Client: My target is a DUF177 domain-containing protein from Chromatiales: MLTFPRTAQADPAEIESVFKEELAAMAPDELPLQRGMAHGSVADGERLSAMVIRADIDADHVRIRAGLFFSSVVAGCACHNDPTPMAEEAEYCEASFEIERPGGSTVVRLLD

My starting design is a 71-residue minibinder: NREERSRRAYEALMEAVEEIVKEMAEYFSPSDVDSFYRFMTKLLRKGRFRLARRVLRKQIRDLAEKRARRQ

Backbone model:
Amino acid sequence: MLTFPRTAQADPAEIESVFKEELAAMAPDELPLQRGMAHGSVADGERLSAMVIRADIDADHVRIRAGLFFSSVVAGCACHNDPTPMAEEAEYCEASFEIERPGGSTVVRLLD
Amino acid sequence: NREERSRRAYEALMEAVEEIVKEMAEYFSPSDVDSFYRFMTKLLRKGRFRLARRVLRKQIRDLAEKRARRQ
């Protein structure tokens, strides 16, 4: 279950920085990065970072639109008898985070 | 020739990135602008022009929304 409890309770003035910190601490496999990849085989969220495009805050929700910078790896091809190490590729997607207040239960949706 | 097409694409896209970054500075922190600039430059150096165009289109759209909300 995906949660952003710190973001759900943050003051409006700090919500963007709190969101970025909470996202950065999150386990990479909790995010739908695989669906956001353009080229790689496997998403690598270890160096995930975000910029907050928009934050809309009301009594019941914090709704964040974010640009996500991450990496993917391209599975090696055994062509030419080369056990190639995985190549790292740059990836970007935008996502919306609908965060319920105050508990932080979150629905993430990838955006076109 | 393919190399010339790639160079032209790189130059055109780099020019677009430079213009977008100037506007981003009005709405985003210096660190976010730098992250976007580095990311786009990386894509362009690797020849990922289709992805770079897609990301630029998204950012142009986001900036248009930012301008609209300022009014």
């Amino acid at each position: 279950m995906l949660t952003f409890p710190r973001t759900a309770q943050a003051d409006p003035a700090e919500i963007e920085s709190v969101f970025k910190e909470e996202l950065a601490a999150m386990a990479p496999d909790e995010l739908p990065l695989q669906r956001g990849m353009a080229h790689g085989s496997v998403a690598d969220g270890e160096r995930l970072s975000a910029m907050v495009i928009r934050a809309d805050i009301d009594a019941d929700h914090v709704r964040i639109r974010a640009g996500l910078f991450f990496s993917s790896v391209v599975a090696g091809c055994a062509c030419h008898n080369d056990p190639t190490p995985m190549a790292e590729e740059a990836e970007y997607c935008e996502a919306s985070f609908e965060i319920e207040r105050p508990g932080g239960s979150t629905v993430v949706r990838l955006l076109d | 020739n393919r190399e010339e097409r790639s160079r032209r694409a790189y130059e055109a896209l780099m020019e677009a990135v430079e213009e977008i970054v100037k506007e981003m500075a009005e709405y985003f922190s210096p660190s976010d602008v730098d992250s976007f600039y580095r990311f786009m430059t990386k894509l362009l150096r690797k020849g990922r022009f289709r992805l770079a165009r897609r990301v630029l289109r998204k950012q142009i759209r986001d900036l248009a929304e930012k301008r609209a909300r300022r009014q």

What does the site look like?

Consultant: It is mostly strands, with a hydrophobic patch of target Met51, Ile53, Phe69 and Tyr92. Binder Met24, Phe28, Phe36, Phe39 and Val55 cover that patch, and salt bridges form around it. Every structure I describe, like every gain, loss or neutral effect, is a computational estimate rather than a measurement. Each mutant is made from the template, the best design so far, and compared with it.

Client: Does binding rise after K46H+E65Q?

Consultant: No, it is predicted to fall. Binder Lys46 hydrogen-bonds to the backbone of target Glu88, and binder Glu65 forms a salt bridge with target Arg65. Neither replacement holds a steady contact. Either substitution could be responsible.

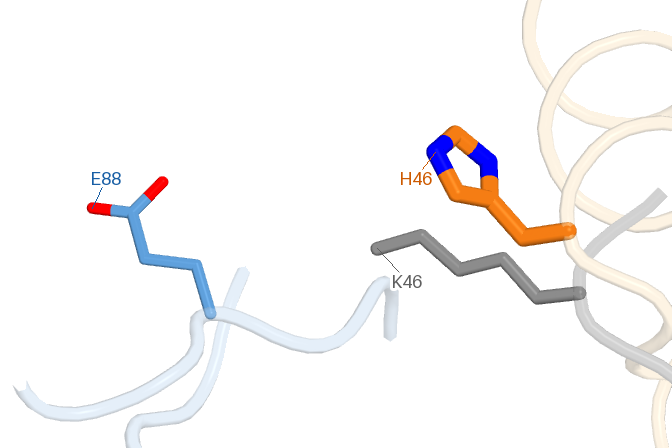
K46H is shown beside target Glu88, with the old side chain gray, the new one orange and the target blue. Dashes in these pictures mark polar contacts in a single prediction; the text goes by what most predictions agree on, which may be fewer bonds.

Client: Say we put F39L+R48K+D62P into the binder. Gain, loss or no real change?

Consultant: A large predicted loss, with no reliable placement on the target. In the template, binder Phe39 rests against target Phe69, Ala90, Glu91 and Tyr92. Leucine may fill that space poorly, and proline may disrupt the binder's third helix, but I cannot separate the substitutions.

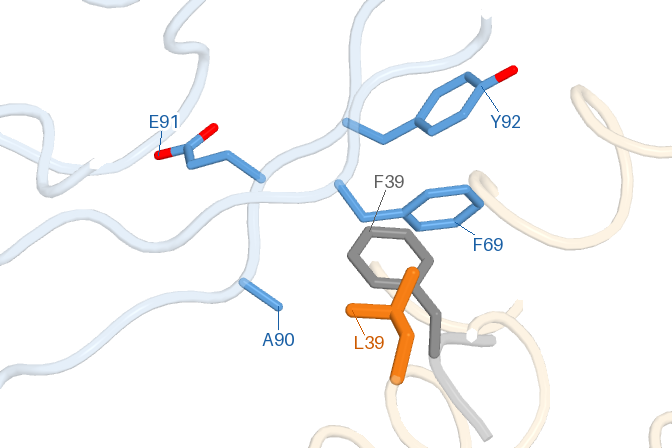
F39L is shown with target Phe69, Ala90, Glu91 and Tyr92.

Client: Is the interaction likely to be reinforced by R48F+R54Y+K58E?

Consultant: No, it is expected to be severely undermined, and the bound arrangement becomes uncertain. In the template, binder Arg48 pairs with target Glu89, while binder Lys58 lies against target Tyr92 and Glu94 and bonds to the backbone of target Asp112. A glutamate replacing that lysine could be repelled by its acidic neighbours.

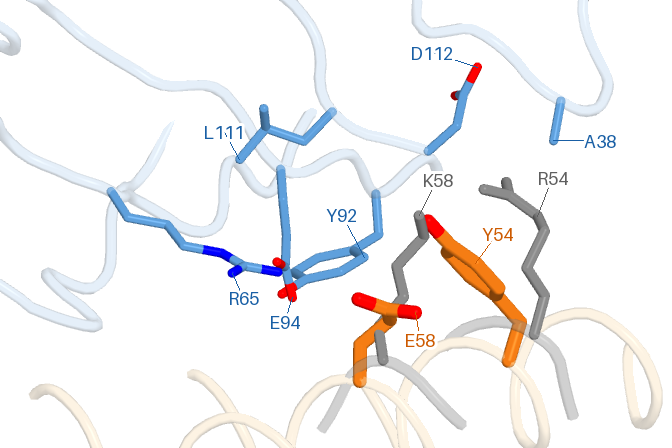
K58E and R54Y are shown with target Ala38, Arg65, Tyr92, Glu94, Leu111 and Asp112.

Client: Does R48K+R54L+D62S compromise recognition of the target?

Consultant: Yes, predicted recognition suffers. Binder Lys48 keeps the bridge to target Glu89, and binder Leu54 loses only a glancing contact. Binder Ser62, however, gives up the bridge to target Arg65 and scarcely reaches target Ile53. Serine may be too small here.

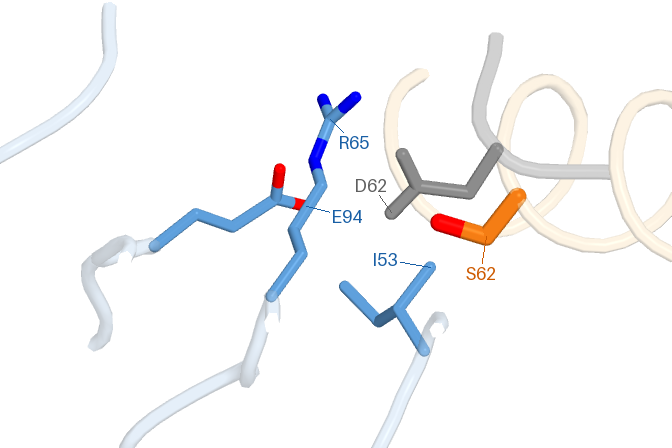
D62S is shown with target Ile53, Arg65 and Glu94.

Client: How would you characterise the effect of R54L+E65D?

Consultant: Unfavourable: modelled binding weakens. Binder Arg54 only brushes target Ala38, so the clearer loss is the bridge from binder Glu65 to target Arg65. Aspartate keeps the charge but is one carbon shorter, which suggests that reach matters.

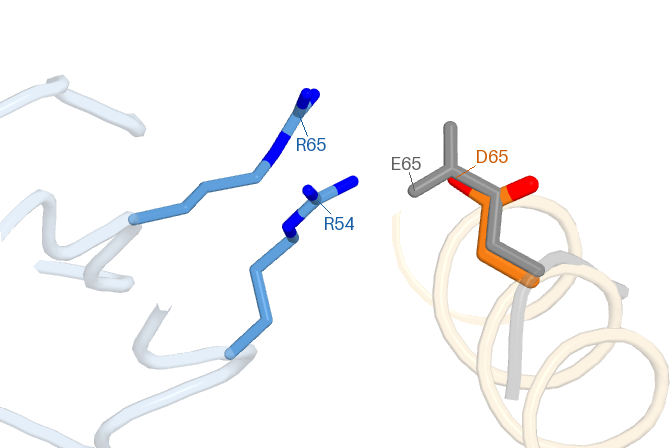
E65D is shown with target Arg54 and Arg65.

Client: Does binding go up with M24Q+R61K?

Consultant: No, it stays about flat in the prediction, so the template is unchanged. Gln24, in the binder's first helix, lies against target Met51 as methionine does, and R61K removes only a faint contact with target Asp112. Binder Glu65 gains a bridge to target Arg54, without evident net benefit.

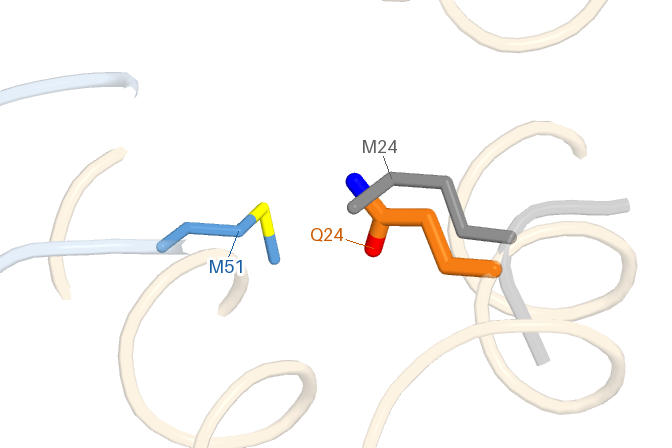
M24Q is shown with target Met51.

Client: Suppose we introduce Y10R+R48D. Gain, loss or neither?

Consultant: A predicted gain, and this mutant becomes the template. Binder position 48, in a loop, trades its salt bridge with target Glu89 for a hydrogen bond and packing with target His39, whose ring can act as a donor to aspartate. Binder position 10 has no steady contact before or after, so R48D is the likelier cause, though Y10R could act indirectly.

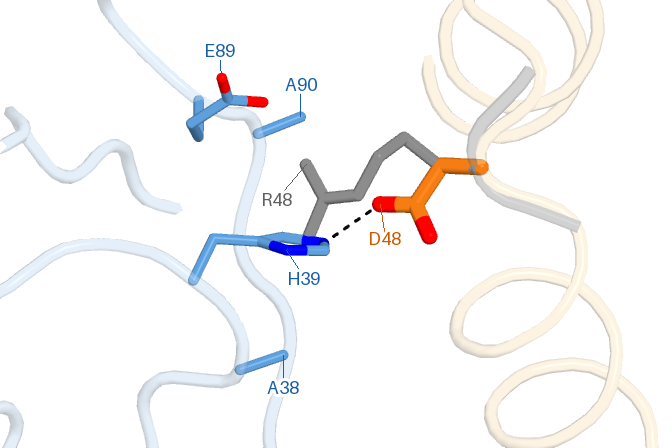
R48D is shown with target Ala38, His39, Glu89 and Ala90.

Client: Is D32S+E65W likely to strengthen the interaction?

Consultant: No, it is computed to weaken it. Binder Ser32 hydrogen-bonds to target Lys20 but cannot form aspartate's salt bridge. Binder Trp65 leans on target Arg54 instead of pairing with target Arg65, which also loses its bridge to binder Asp62. New hydrogen bonds from binder Ser29 and Ser31 to target Lys20 apparently cannot replace the charge pairs.

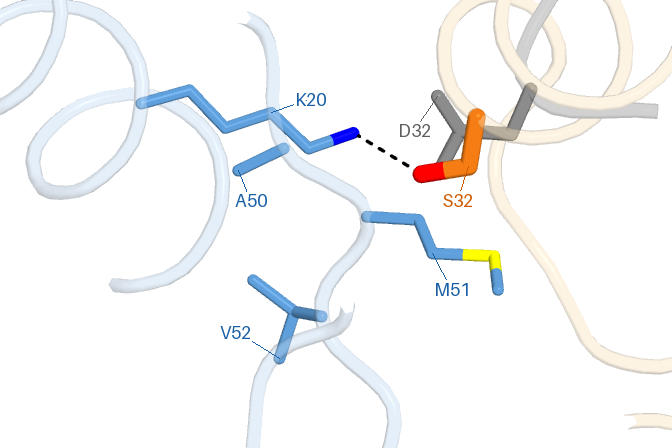
D32S is shown with target Lys20, Ala50, Met51 and Val52.

Client: Does L43M+R69Q impair recognition?

Consultant: Yes, it is predicted to. Binder Met43 gains packing against target His39, but binder Gln69 loses arginine's salt bridge to target Asp56 and most of its contact with target Arg54. Those interactions may be worth the cost of placing two arginines close together.

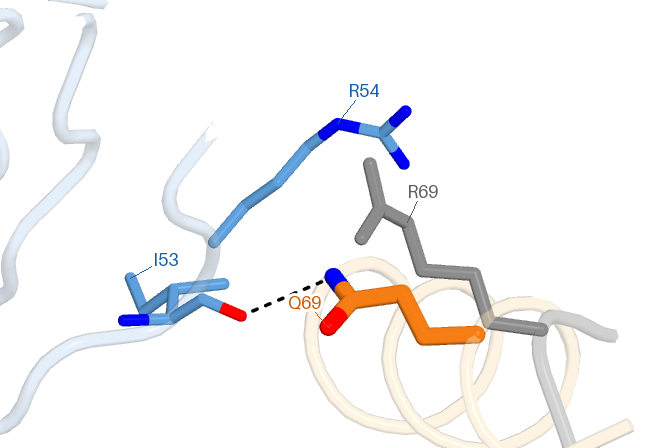
R69Q is shown with target Ile53 and Arg54, the old binder laid onto the new pose.

Client: What is the effect of M24R+D32E+K66A?

Consultant: Very unfavourable: predicted binding drops sharply, leaving no trustworthy pose to explain why. In the template, binder Met24 and Asp32 touch target Met51, and binder Lys66 bonds to the backbone of target Ile53. Alanine cannot make that bond, and arginine may suit the hydrophobic patch poorly.

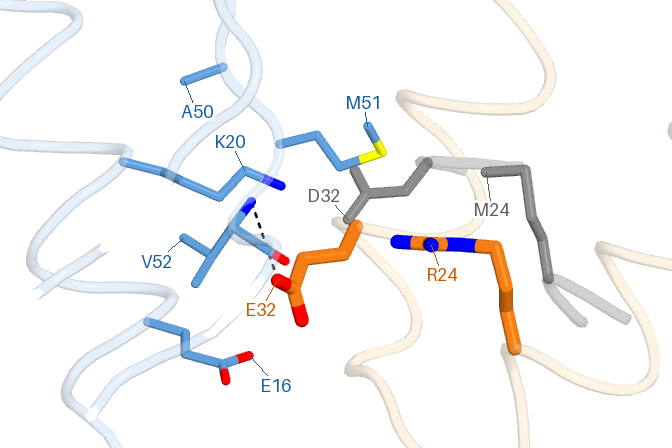
D32E and M24R are shown with target Glu16, Lys20, Ala50, Met51 and Val52.

Client: Does binding increase with L43W+E65D?

Consultant: No, computed binding falls steeply. Binder Leu43 only grazes target Ala90, whereas tryptophan bonds to its backbone and packs against target His39, Ala90, Glu91 and Tyr92. Yet binder Phe39 loses target Tyr92, binder Lys46 loses its bond to target Glu88, and binder Asp65 again misses target Arg65. The bulky ring may displace its neighbours in the binder's second helix.

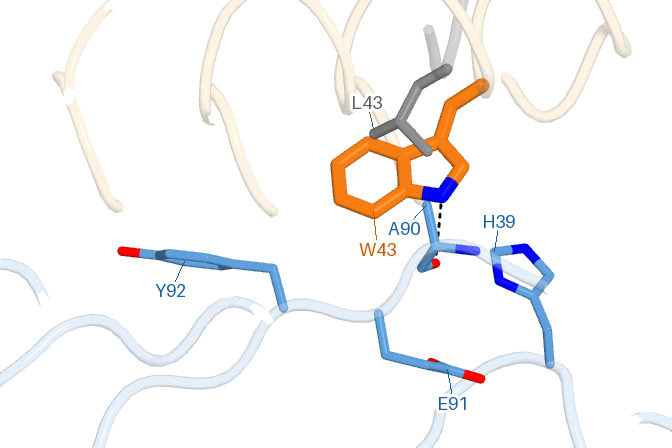
L43W is shown with target His39, Ala90, Glu91 and Tyr92.

Client: Say we make F36I+R69L. Gain, loss or little change?

Consultant: A modelled loss. Binder Ile36 still meets target Phe69 and adds target Met51. Binder Leu69 stays against target Arg54 but cannot pair with target Asp56, again suggesting that this salt bridge matters.

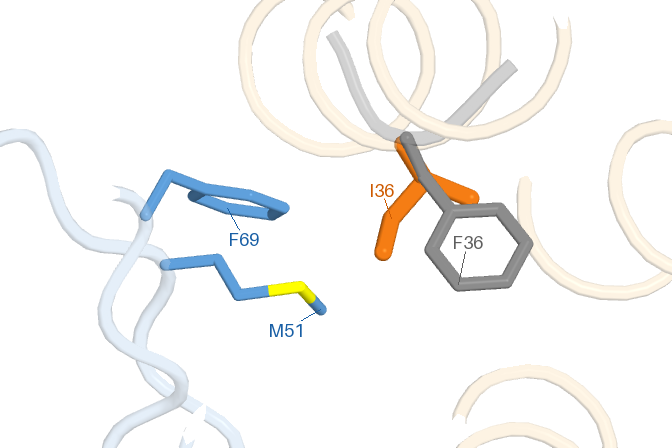
F36I is shown with target Met51 and Phe69.

Client: Would K46R+Q59L reinforce the interaction?

Consultant: Yes, that is the prediction, and this mutant becomes the template. Binder Leu59 settles against target Met51, which glutamine only skims, and binder Lys66 gains packing with target Ile53. Binder Arg46 loses lysine's bonds to target Glu88 and Glu89, so its contacts do not explain the gain. The added packing may contribute.

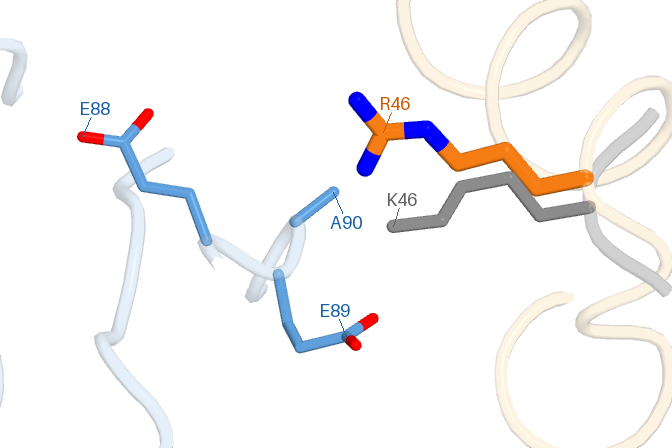
K46R is shown with target Glu88, Glu89 and Ala90.

Client: Does F28W+D32W compromise recognition?

Consultant: Yes, severely in the prediction, and no dependable pose emerges. In the template, binder Phe28 covers target Met51 and Ile53, and binder Asp32 pairs with target Lys20. The tryptophans may overcrowd this area, besides removing that charge pair.

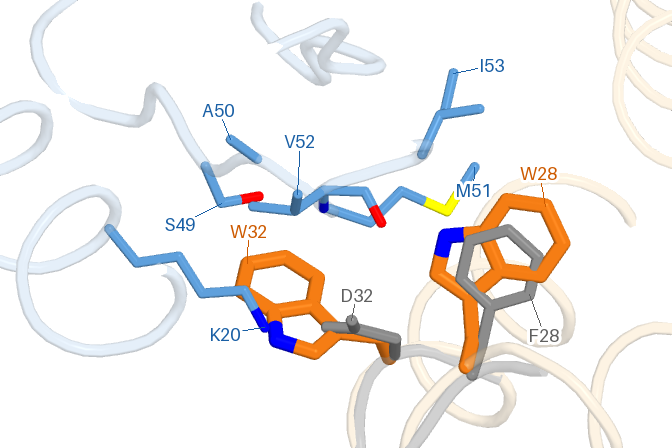
D32W and F28W are laid onto the earlier design's pose, with target Lys20, Ser49, Ala50, Met51, Val52 and Ile53.

Client: How would you describe the effect of K42M+L59Q+D62N?

Consultant: Favourable: predicted binding improves, giving a new template. Binder Met42 packs against target Ala90, which lysine hardly reaches. Binder Asn62 gives up the bridge to target Arg65 but stays on target Ile53 and replaces a like-charge approach to target Glu94 with a hydrogen bond. Either could help. The restored binder Gln59 still lies against target Met51, so leucine seems dispensable.

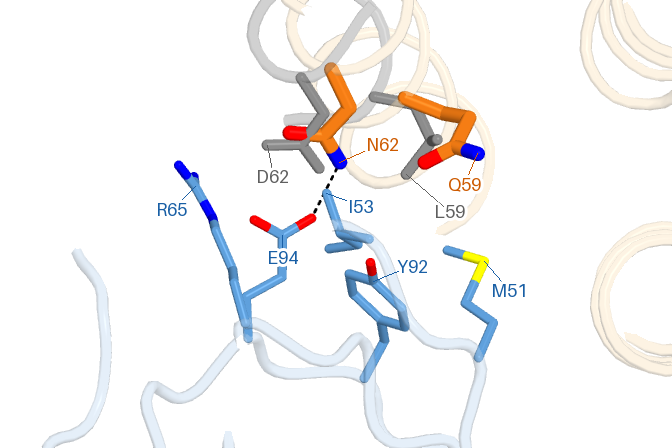
D62N and L59Q are shown with target Met51, Ile53, Arg65, Tyr92 and Glu94.

Client: Does binding rise after R46E+N62D+R69M?

Consultant: No, it is predicted to fall greatly. Binder Glu46 has no steady contact, perhaps repelled by target Glu88. Binder Asp62 regains target Arg65 but again sits near the like charge of target Glu94, and binder Met69 loses the bridge to target Asp56. Binder Phe28 also comes away from target Met51 and Val52.

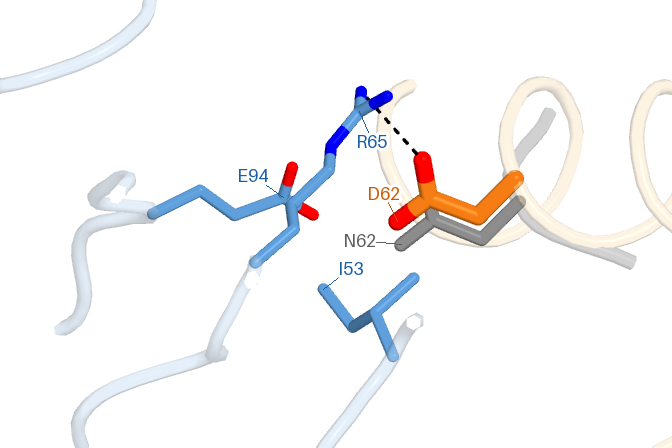
N62D is shown with target Ile53, Arg65 and Glu94.

Client: Which design is best overall?

Consultant: The one carrying Y10R+K42M+K46R+R48D+D62N, predicted to bind far better than the start, with a confidently modelled interface: NREERSRRAREALMEAVEEIVKEMAEYFSPSDVDSFYRFMTMLLRRGDFRLARRVLRKQIRNLAEKRARRQ

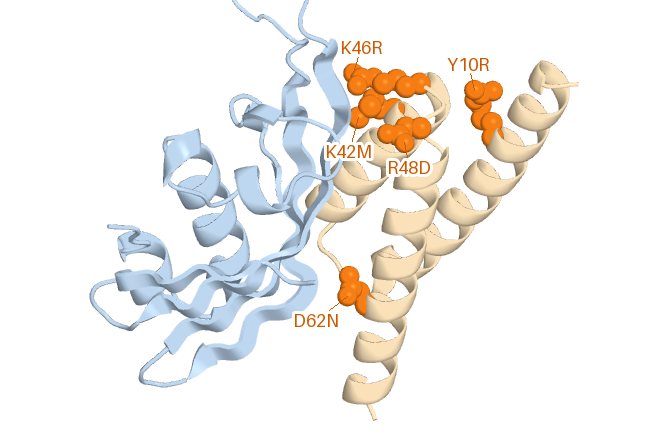
The whole final complex is shown with the target pale blue, the binder pale orange and side chains that differ from the start as orange spheres.

Client: What does this target want from a binder?

Consultant: The substitutions all come in groups, so each preference is an inference. The predictions favour a hydrophobic centre, with binder Phe28, Phe36, Phe39 and Val55 over target Met51, Ile53, Phe69 and Tyr92, and binder Met42 against target Ala90.

Around it they favour matched charges: binder Asp32 with target Lys20, binder Lys58 with target Asp112, binder Glu65 with target Arg65, and binder Arg69 with target Asp56. They also favour hydrogen bonds from binder Asp48 to target His39, binder Asn62 to target Glu94, and binder Lys66 to the target's Ile53 backbone.

On the binder, they argue against acids at 46 or 58, shortening or neutralising Glu65, neutralising Arg69, serine or proline at 62, and tryptophan at 28, 32 or 43. Extra packing is not expected to help when it costs these well-placed polar contacts.